Refining a minibinder against RimM

The target is ribosome maturation factor RimM from Listeria monocytogenes serotype 4b.

Target sequence: MYNVGKIVNTHGLIGEIRVIATTDFPEERFQVGNTVYLFEKNSKKPEKLIIRSHRKHKNFDLLMFEGFTGIHQVERMKEGVLKIKEAQLTDLEENEFYFHEIIGCIVVTTDGEELGEITEILTPGANDVWVVKGSDKKEKLIPYIADVVKEININDKKITIEVMEGLLD

Starting binder sequence: QQLSDEQLDRQLDKLIDFIANNPQMLRALQESDDFKEFIKRLKEDEELDEYDYRLNLASYLSNFITEQYPQMMAEAKSR

Computed backbone of the complex, before any changes:
Amino acid sequence: MYNVGKIVNTHGLIGEIRVIATTDFPEERFQVGNTVYLFEKNSKKPEKLIIRSHRKHKNFDLLMFEGFTGIHQVERMKEGVLKIKEAQLTDLEENEFYFHEIIGCIVVTTDGEELGEITEILTPGANDVWVVKGSDKKEKLIPYIADVVKEININDKKITIEVMEGLLD
Amino acid sequence: QQLSDEQLDRQLDKLIDFIANNPQMLRALQESDDFKEFIKRLKEDEELDEYDYRLNLASYLSNFITEQYPQMMAEAKSR
């Protein structure tokens, strides 16, 4: 495995971490969707993490990982090392055009109610949240999680969700 | 990959507006000790700039909304 960064501290409360890059290609290595392996301080056991966001801040690369929503989940990562496998040295990740495929889809409930069209995707959290605009021009927020999103049919521009009473009122 | 100031403000506004217009979520947020502590710590963190403050709030609210869906489903099943 090859070193790509050293975690030096947390940043804020939402699960961002401050990383000193130990690779000549931080923009490529820390691209959203890439896999990195965390070795905690004094641990030889790798933990697989997926990059959720990457931004520059002063002398740091700020990273967030999929599924990590707060500082309490990432404090243990301080002084850890991020690594990649040898096979990843030659990988070229293609950009997903997920937004292009999802925006414009019509959202229906499992009981057949049409909620509206996806107009925007909100990205500041650990999961994407879809903005659905109905004929009444009211906006509803639908989290992209398996408990809610049951089927995505890109060809038909149709997405089926399961929701409970009171979440969309 | 990084939201612009304008994008962040728009997304934060949408998250706030959705919660404010959902009485069950608004009540849940107002009663949350976790949210009260989050806001206290966020205001006390002198290393965060204005962008960081807005991003931290937007992220928290997005995650809060996301967690309400399965939590409400689990509560409905247990009752």
């Amino acid at each position: 495995m090859y070193n790509v960064g050293k975690i030096v501290n947390t940043h804020g409360l939402i699960g961002e971490i401050r990383v000193i890059a130990t690779t000549d290609f931080p923009e490529e290595r820390f691209q959203v969707g890439n896999t990195v392996y965390l070795f905690e301080k004094n641990s030889k056991k790798p933990e697989k993490l997926i990059i959720r966001s990457h931004r520059k801040h002063k002398n740091f690369d700020l990273l967030m990982f999929e599924g990590f929503t707060g500082i309490h989940q990432v404090e243990r990562m301080k002084e850890g090392v991020l690594k990649i496998k040898e096979a990843q040295l030659t990988d070229l990740e293609e950009n997903e055009f997920y937004f292009h495929e999802i925006i414009g889809c019509i959202v229906v409930t499992t009981d057949g109610e049409e909620l509206g069209e996806i107009t925007e995707i909100l990205t500041p959290g650990a999961n994407d949240v879809w903005v659905v605009k109905g004929s009444d021009k009211k906006e509803k927020l639908i989290p992209y999680i398996a408990d809610v999103v049951k089927e995505i049919n890109i060809n038909d521009k149709k997405i089926t969700i399961e929701v409970m009473e009171g979440l969309l009122d | 990959q990084q939201l612009s100031d304008e994008q962040l403000d728009r997304q934060l506004d949408k998250l706030i507006d959705f919660i404010a217009n959902n009485p069950q979520m608004l009540r849940a947020l107002q009663e949350s000790d976790d949210f009260k502590e989050f806001i206290k710590r966020l205001k006390e963190d002198e290393e965060l700039d204005e962008y960081d403050y807005r991003l931290n709030l937007a992220s928290y609210l997005s995650n809060f909304i996301t967690e309400q869906y399965p939590q409400m489903m689990a509560e409905a099943k247990s009752r």

All structures and outcomes here are computed predictions, plausible but untested by experiment.

1. Changing binder Gln24 to Phe and Met72 to Lys improves predicted binding. Gln24, in the second helix, had no stable partner, whereas Phe rests against target Leu167. Lys72, in the fourth helix, keeps methionine's contact with that leucine and adds target Met164. Better coverage of this hydrophobic loop may explain the gain, though neither substitution is tested alone. This variant becomes the working design.

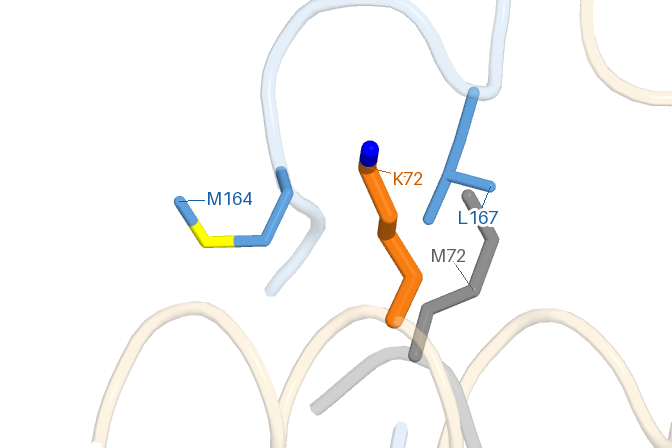
Met72 to Lys, with the old side chain gray, the new one orange, and target Met164 and Leu167 blue. Each close-up shows one of several predicted models, with close polar atoms joined by dashes; the discussion ignores those that don't recur across predictions.

2. With Ser59 to Val and Ser62 to Asn, both in the fourth helix, the modelled interaction gets weaker. Asn62 turns a glancing contact into a hydrogen bond with the backbone of target Asn127. Val59, however, lacks serine's hydroxyl and loses the bond to the backbone of target Pro124, which may outweigh that gain. Neither is kept.

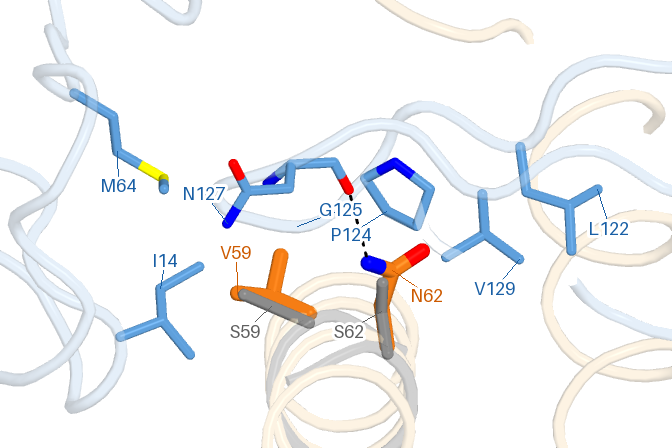
Ser59 to Val and Ser62 to Asn, near target Ile14, Pro124, Gly125 and Asn127.

3. The variant combining Gln2 to Pro, Ile39 to Met and Ser62 to Asn ranks far lower and is dropped. Previously, Gln2 touched target Arg55, Ile39 had no lasting contact, and Ser62 grazed the loop around target Gly125. The binder can no longer be placed reliably, so the contacts offer no explanation.

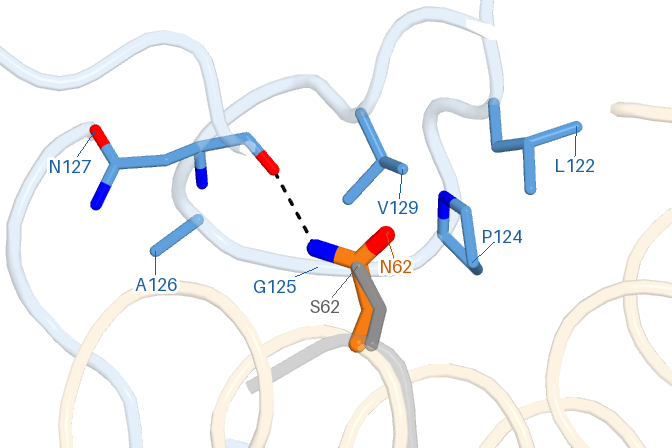
Ser62 to Asn, beside target Pro124, Gly125 and Asn127.

4. Ser59 to Thr with Tyr69 to Leu is predicted to be very harmful, leaving no dependable pose. Tyr69, in the fourth helix, hydrogen-bonds to the backbone of target Leu141 and nestles among target Pro143, Val148, Val163, Leu167 and Leu168. Leucine probably cannot replace this combination of ring and hydroxyl, although Thr59 may share the blame. The working design stands.

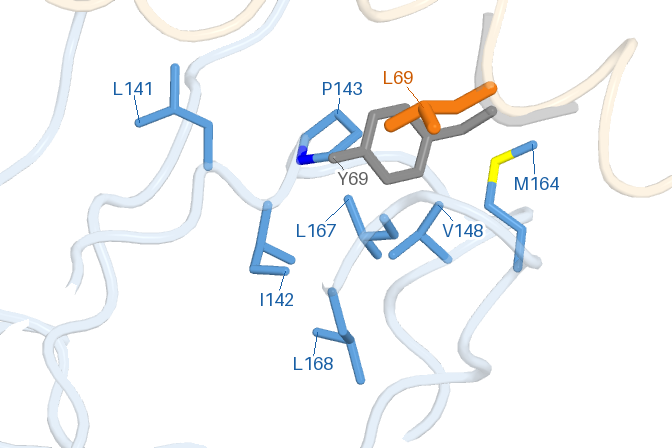
Tyr69 to Leu, among target Leu141, Pro143, Val148 and Leu167.

5. Substituting Lys14 to Arg and Ser59 to Glu sharply reduces predicted binding, and both are discarded. Lys14, in the first helix, forms salt bridges with target Glu120 and Glu139. Arginine keeps the charge but changes its geometry, while Glu59 puts a charge where serine met target Ile14 and Pro124. Either could interfere, but the new arrangement is too uncertain to tell.

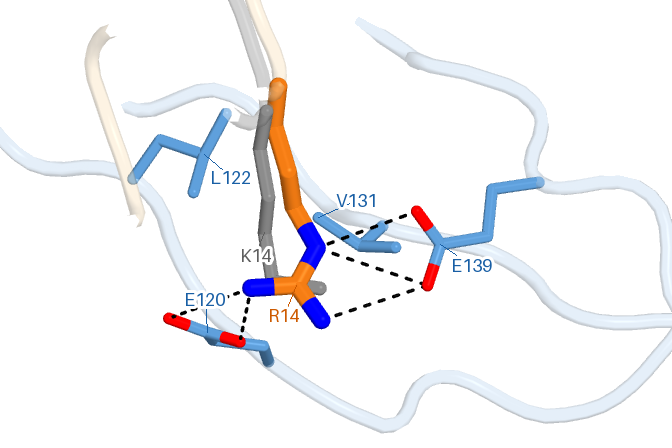
Lys14 to Arg, with target Glu120, Leu122, Val131 and Glu139.

6. Ser62 to Asn alone scores far below the working design and is set aside. Serine only brushes target Pro124, Gly125, Asn127 and Val129, and the variant has no trustworthy pose to compare. The substitution is unfavorable in this background, for reasons the contacts do not reveal.

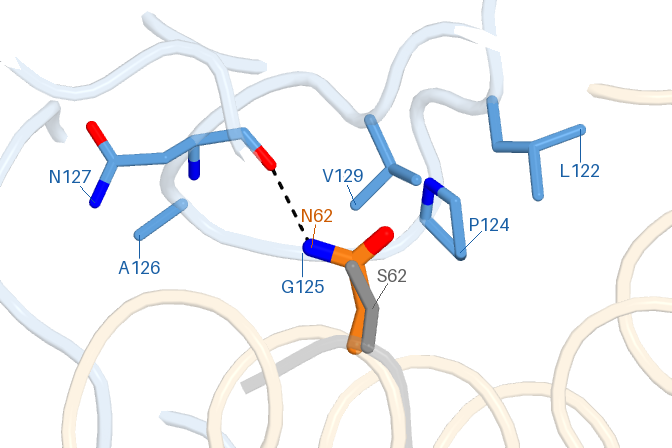
Ser62 to Asn, facing target Pro124, Gly125, Asn127 and Val129.

7. Together, Gln2 to Trp, Phe18 to Val and Met25 to Leu rank lower and are not kept. Positions 2 and 25 retain their contacts. Val18, in the first helix, still meets target Lys140 and Leu141 and adds Glu139, but binder Lys14 loses its salt bridge to target Glu120, and binder Asp17 approaches the like-charged target Glu139. The missing ring and poorer charge pairing may both contribute.

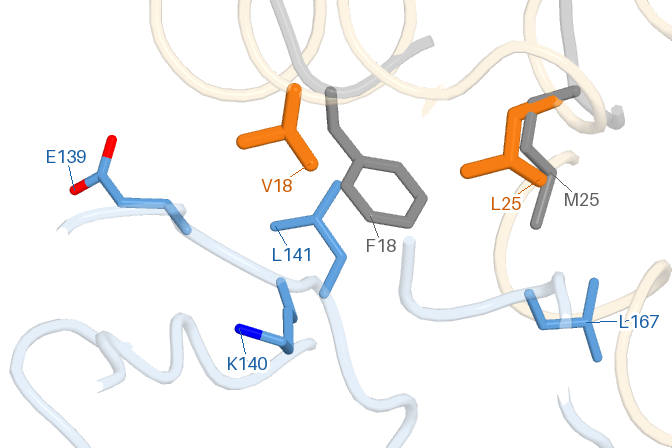
Phe18 to Val and Met25 to Leu, with target Glu139, Lys140, Leu141 and Leu167.

8. Gln11 to Met makes the modelled interaction much weaker, and the binder's placement becomes uncertain. This first-helix glutamine lies against target Leu122 and hydrogen-bonds to the backbone of target Thr123. Methionine has similar length but no amide, suggesting that the polar bond matters. Gln11 stays.

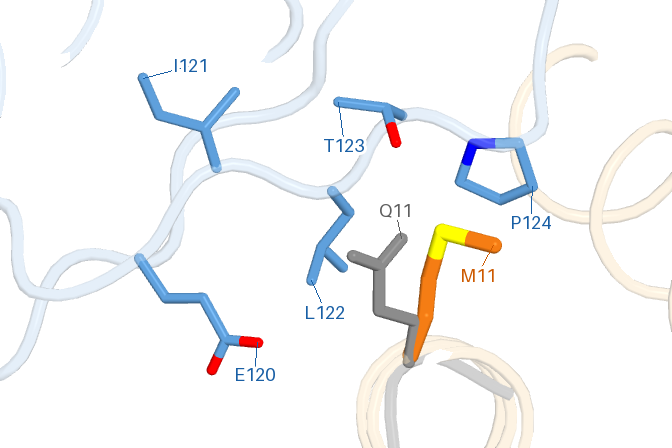
Gln11 to Met, overlaid on the earlier pose near target Leu122 and Thr123.

9. After Ala58 to Val and Tyr69 to Ile, predicted binding is greatly reduced, and no credible pose emerges. Valine may crowd target Pro124, which alanine touches, while isoleucine lacks the hydroxyl to bond with target Leu141. Both are also beta-branched, a shape helices tend to disfavor. The pair is rejected.

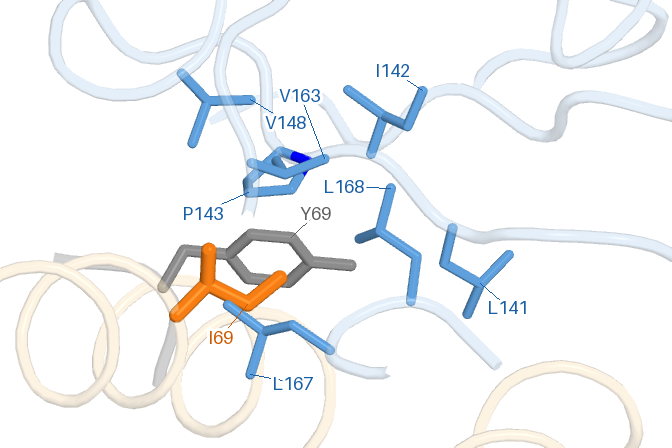
Tyr69 to Ile, among target Leu141, Pro143, Val148 and Leu167.

10. A variant with Met25 to Tyr, Ser59 to Gln and Met73 to Lys scores below the working design and is dropped. Tyr25 gains a hydrogen bond to the backbone of target Leu167, but binder Asn22 loses its own. Gln59 gives up serine's bond to target Pro124, and Lys73 abandons methionine's contacts with target Asp147, Glu162 and Met164. These losses plausibly dominate.

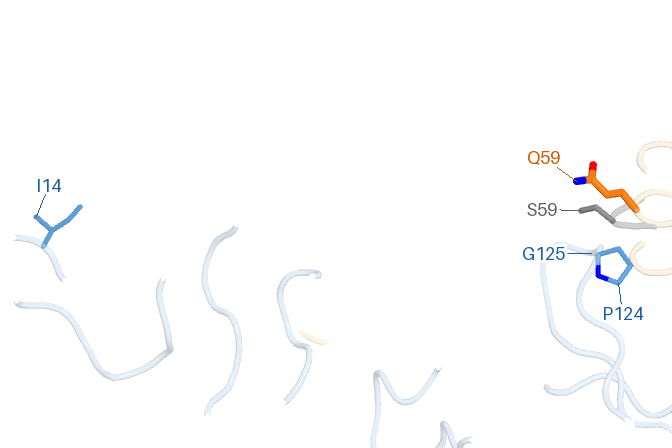
Ser59 to Gln, beside target Ile14, Pro124 and Gly125.

11. Phe38 to Asp, Ile65 to Tyr and Thr66 to Lys are jointly predicted to be very harmful. Charges replace side chains that met nonpolar surfaces: Phe38 against target Leu13, and Thr66 against target Pro143 and Ile145. Tyr65 adds bulk where isoleucine skimmed target Leu141. Without a reliable pose, these remain only possible causes. None is retained.

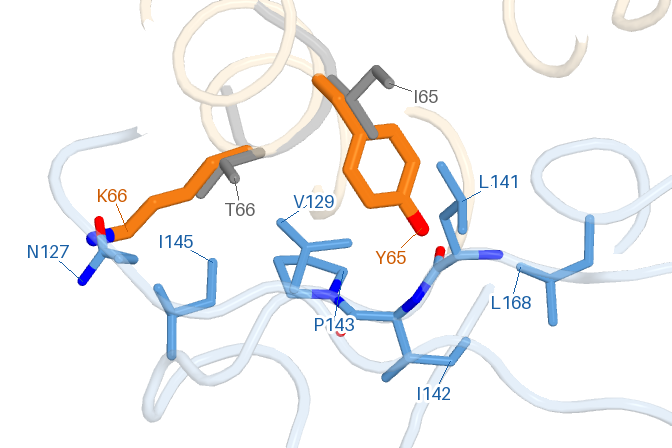
Ile65 to Tyr and Thr66 to Lys, overlaid on the earlier pose near target Leu141, Pro143 and Ile145.

12. Pairing Ser62 to Asn with Pro70 to Arg makes the modelled interaction stronger. Asn62 settles against target Pro124 and Gly125 and bonds to the backbone of target Asn127, a residue that binder Thr66 now also hydrogen-bonds to. Arg70 keeps proline's contact with target Ile145 but loses Asp147. Since Asn62 alone fared badly, removing proline may let the fourth helix accommodate it. Both enter the working design.

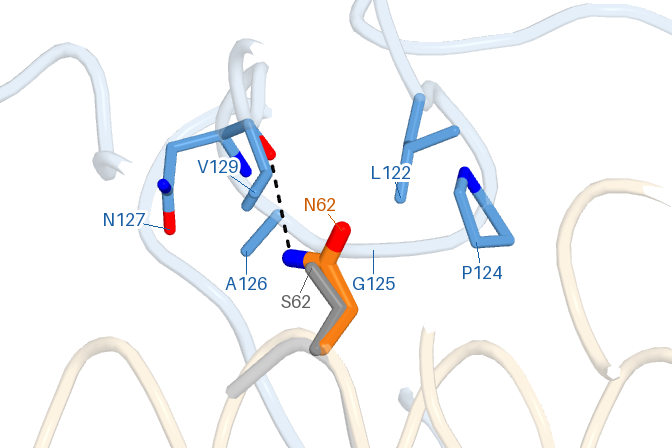
Ser62 to Asn, alongside target Pro124, Gly125 and Asn127.

13. Leu55 to Phe with Asn63 to Thr ranks lower. Phe55 stays against target Pro124 and trades target Arg55 for Glu16. Thr63 loses asparagine's hydrogen bond to the backbone of target Ala126, and binder Ser59 loses its bond to Pro124. A looser hold on this loop is a likely cause, and neither substitution is kept.

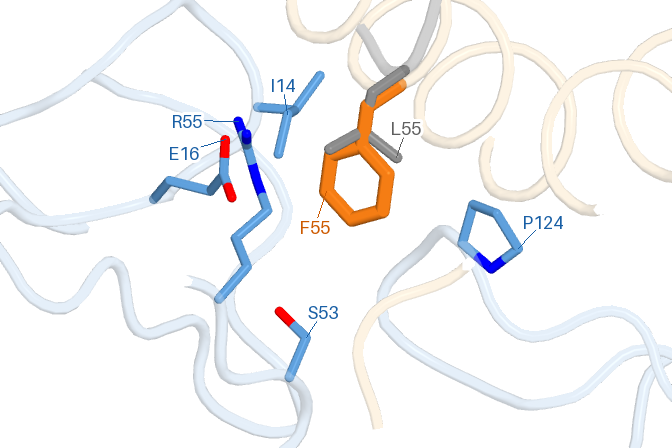
Leu55 to Phe, with target Glu16, Arg55 and Pro124.

14. Leu55 to Gly is predicted to be helpful and is carried forward. Leucine reached from the fourth helix to target Arg55 and Pro124, whereas glycine merely grazes target Ile14. Farther along the helix, binder Lys77 gains a salt bridge with target Asp147. Removing bulk may let the helix seat better, despite glycine's usual cost to helix stability.

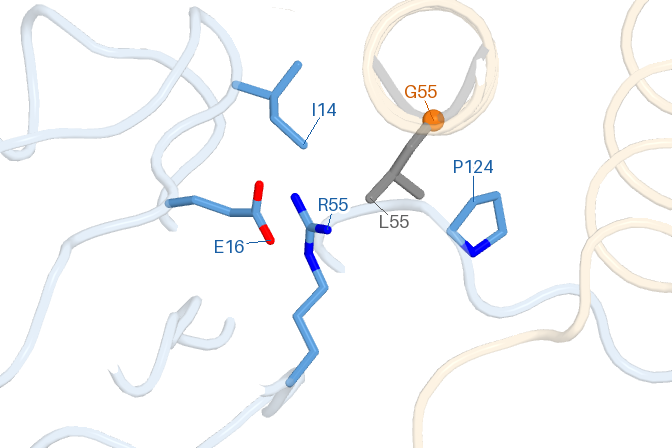
Leu55 to Gly, near target Ile14, Arg55 and Pro124.

15. With Asp52 to Glu, Asn63 to Glu and Met73 to Arg, predicted binding is essentially unchanged. Arg73 preserves methionine's contacts and adds a salt bridge to target Glu162. However, Glu52 loses aspartate's links to target His11 and Arg55, and Glu63 loses the bond to target Ala126. Gains and losses may cancel, and the working design stays as it is.

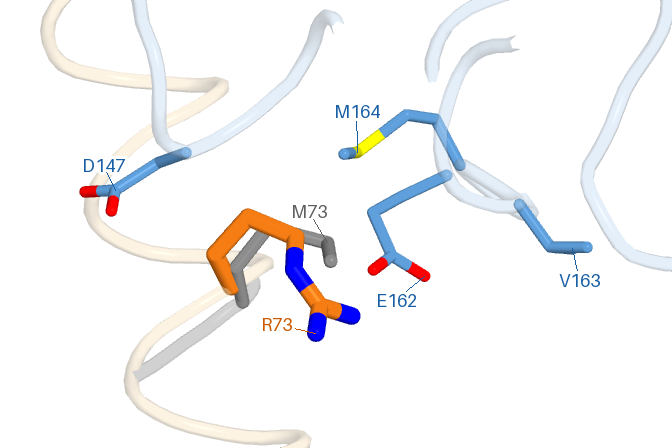
Met73 to Arg, with target Asp147, Glu162 and Met164.

16. Gln2 to Pro plus Thr66 to Val is predicted to be harmless, ranking about level. Pro2 lets go of target Arg55. Val66 loses threonine's hydrogen bond to target Asn127 but, being similar in shape, still fits against target Asn127, Pro143 and Ile145. The variant is not adopted.

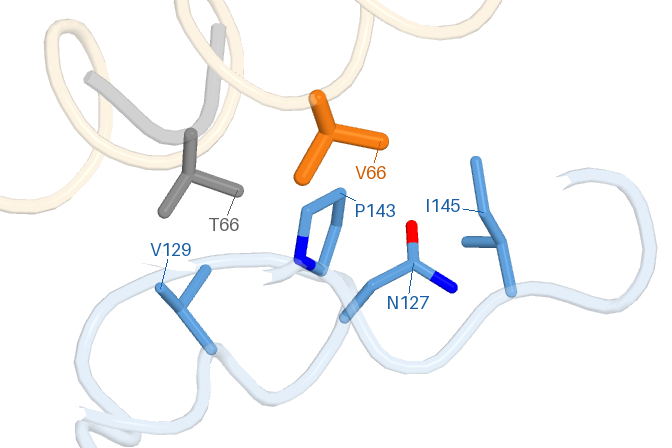
Thr66 to Val, beside target Asn127, Pro143 and Ile145.

17. Combining Glu46 to Lys, Tyr60 to Phe and Thr66 to Val scores above the working design, and all are kept. Val66 again preserves packing without the hydrogen bond. Loop position 46 has no stable target partner before or after, and Phe60 loses tyrosine's faint touch on target Ile14. The contacts do not explain the gain, and no single substitution can be credited.

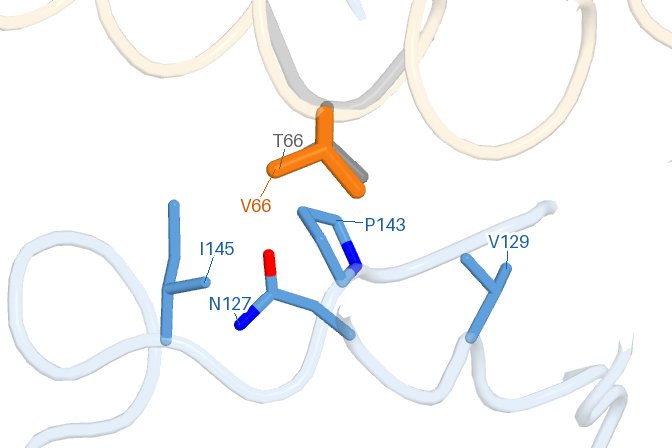
Thr66 to Val, with target Asn127, Val129, Pro143 and Ile145.

18. Phe18 to Ser reduces predicted binding. The aromatic ring lay across target Lys140 and Leu141, whereas small, polar serine reaches only Leu141 and probably buries less nonpolar surface. Phe18 stays.

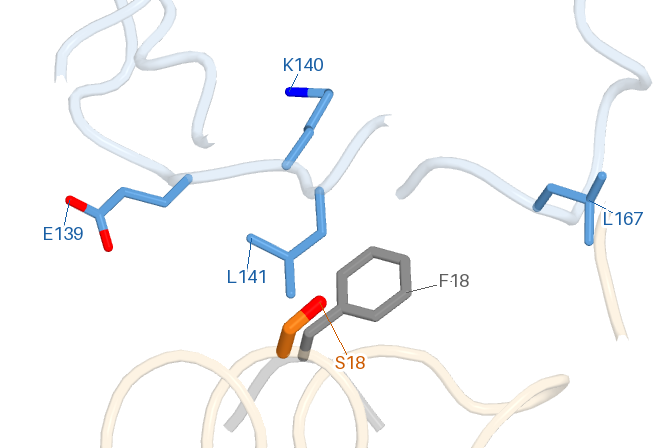
Phe18 to Ser, near target Lys140 and Leu141.

The best design overall is variant 17, which ranks far higher than the start and has a confidently predicted interface. It carries Gln24 to Phe, Glu46 to Lys, Leu55 to Gly, Tyr60 to Phe, Ser62 to Asn, Thr66 to Val, Pro70 to Arg and Met72 to Lys.

Final binder sequence: QQLSDEQLDRQLDKLIDFIANNPFMLRALQESDDFKEFIKRLKEDKELDEYDYRGNLASFLNNFIVEQYRQKMAEAKSR

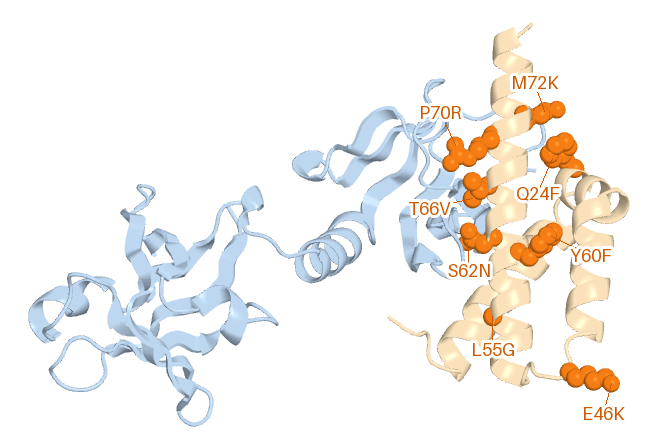
The final complex, with the target pale blue, the binder pale orange, and side chains that differ from the start as orange spheres.

The predictions favor an interface carried mainly by the binder's first and fourth helices. On the first, they favor basic Arg10 and Lys14 opposite target Glu120 and Glu139, the Gln11 amide at the backbone of target Thr123, and a large ring at position 18 over target Lys140 and Leu141.

On the fourth, they favor minimal bulk at position 55 and compact polar side chains bonding to the target backbone from Pro124 to Asn127: Ser59, Asn63 and, when paired with Arg70, Asn62. Position 66 accepts Thr or Val against target Pro143 and Ile145, while Tyr69 combines hydrophobic packing with a backbone hydrogen bond. Binder Phe24 and Lys72 cover the target's Met164 and Leu167 patch, and binder Lys77 pairs with target Asp147.

The predictions argue against removing the amide at binder position 11, shrinking Phe18, or introducing Asn62 while Pro70 remains. Replacing Ser59 or Tyr69 also looks risky, although those positions were only changed alongside others.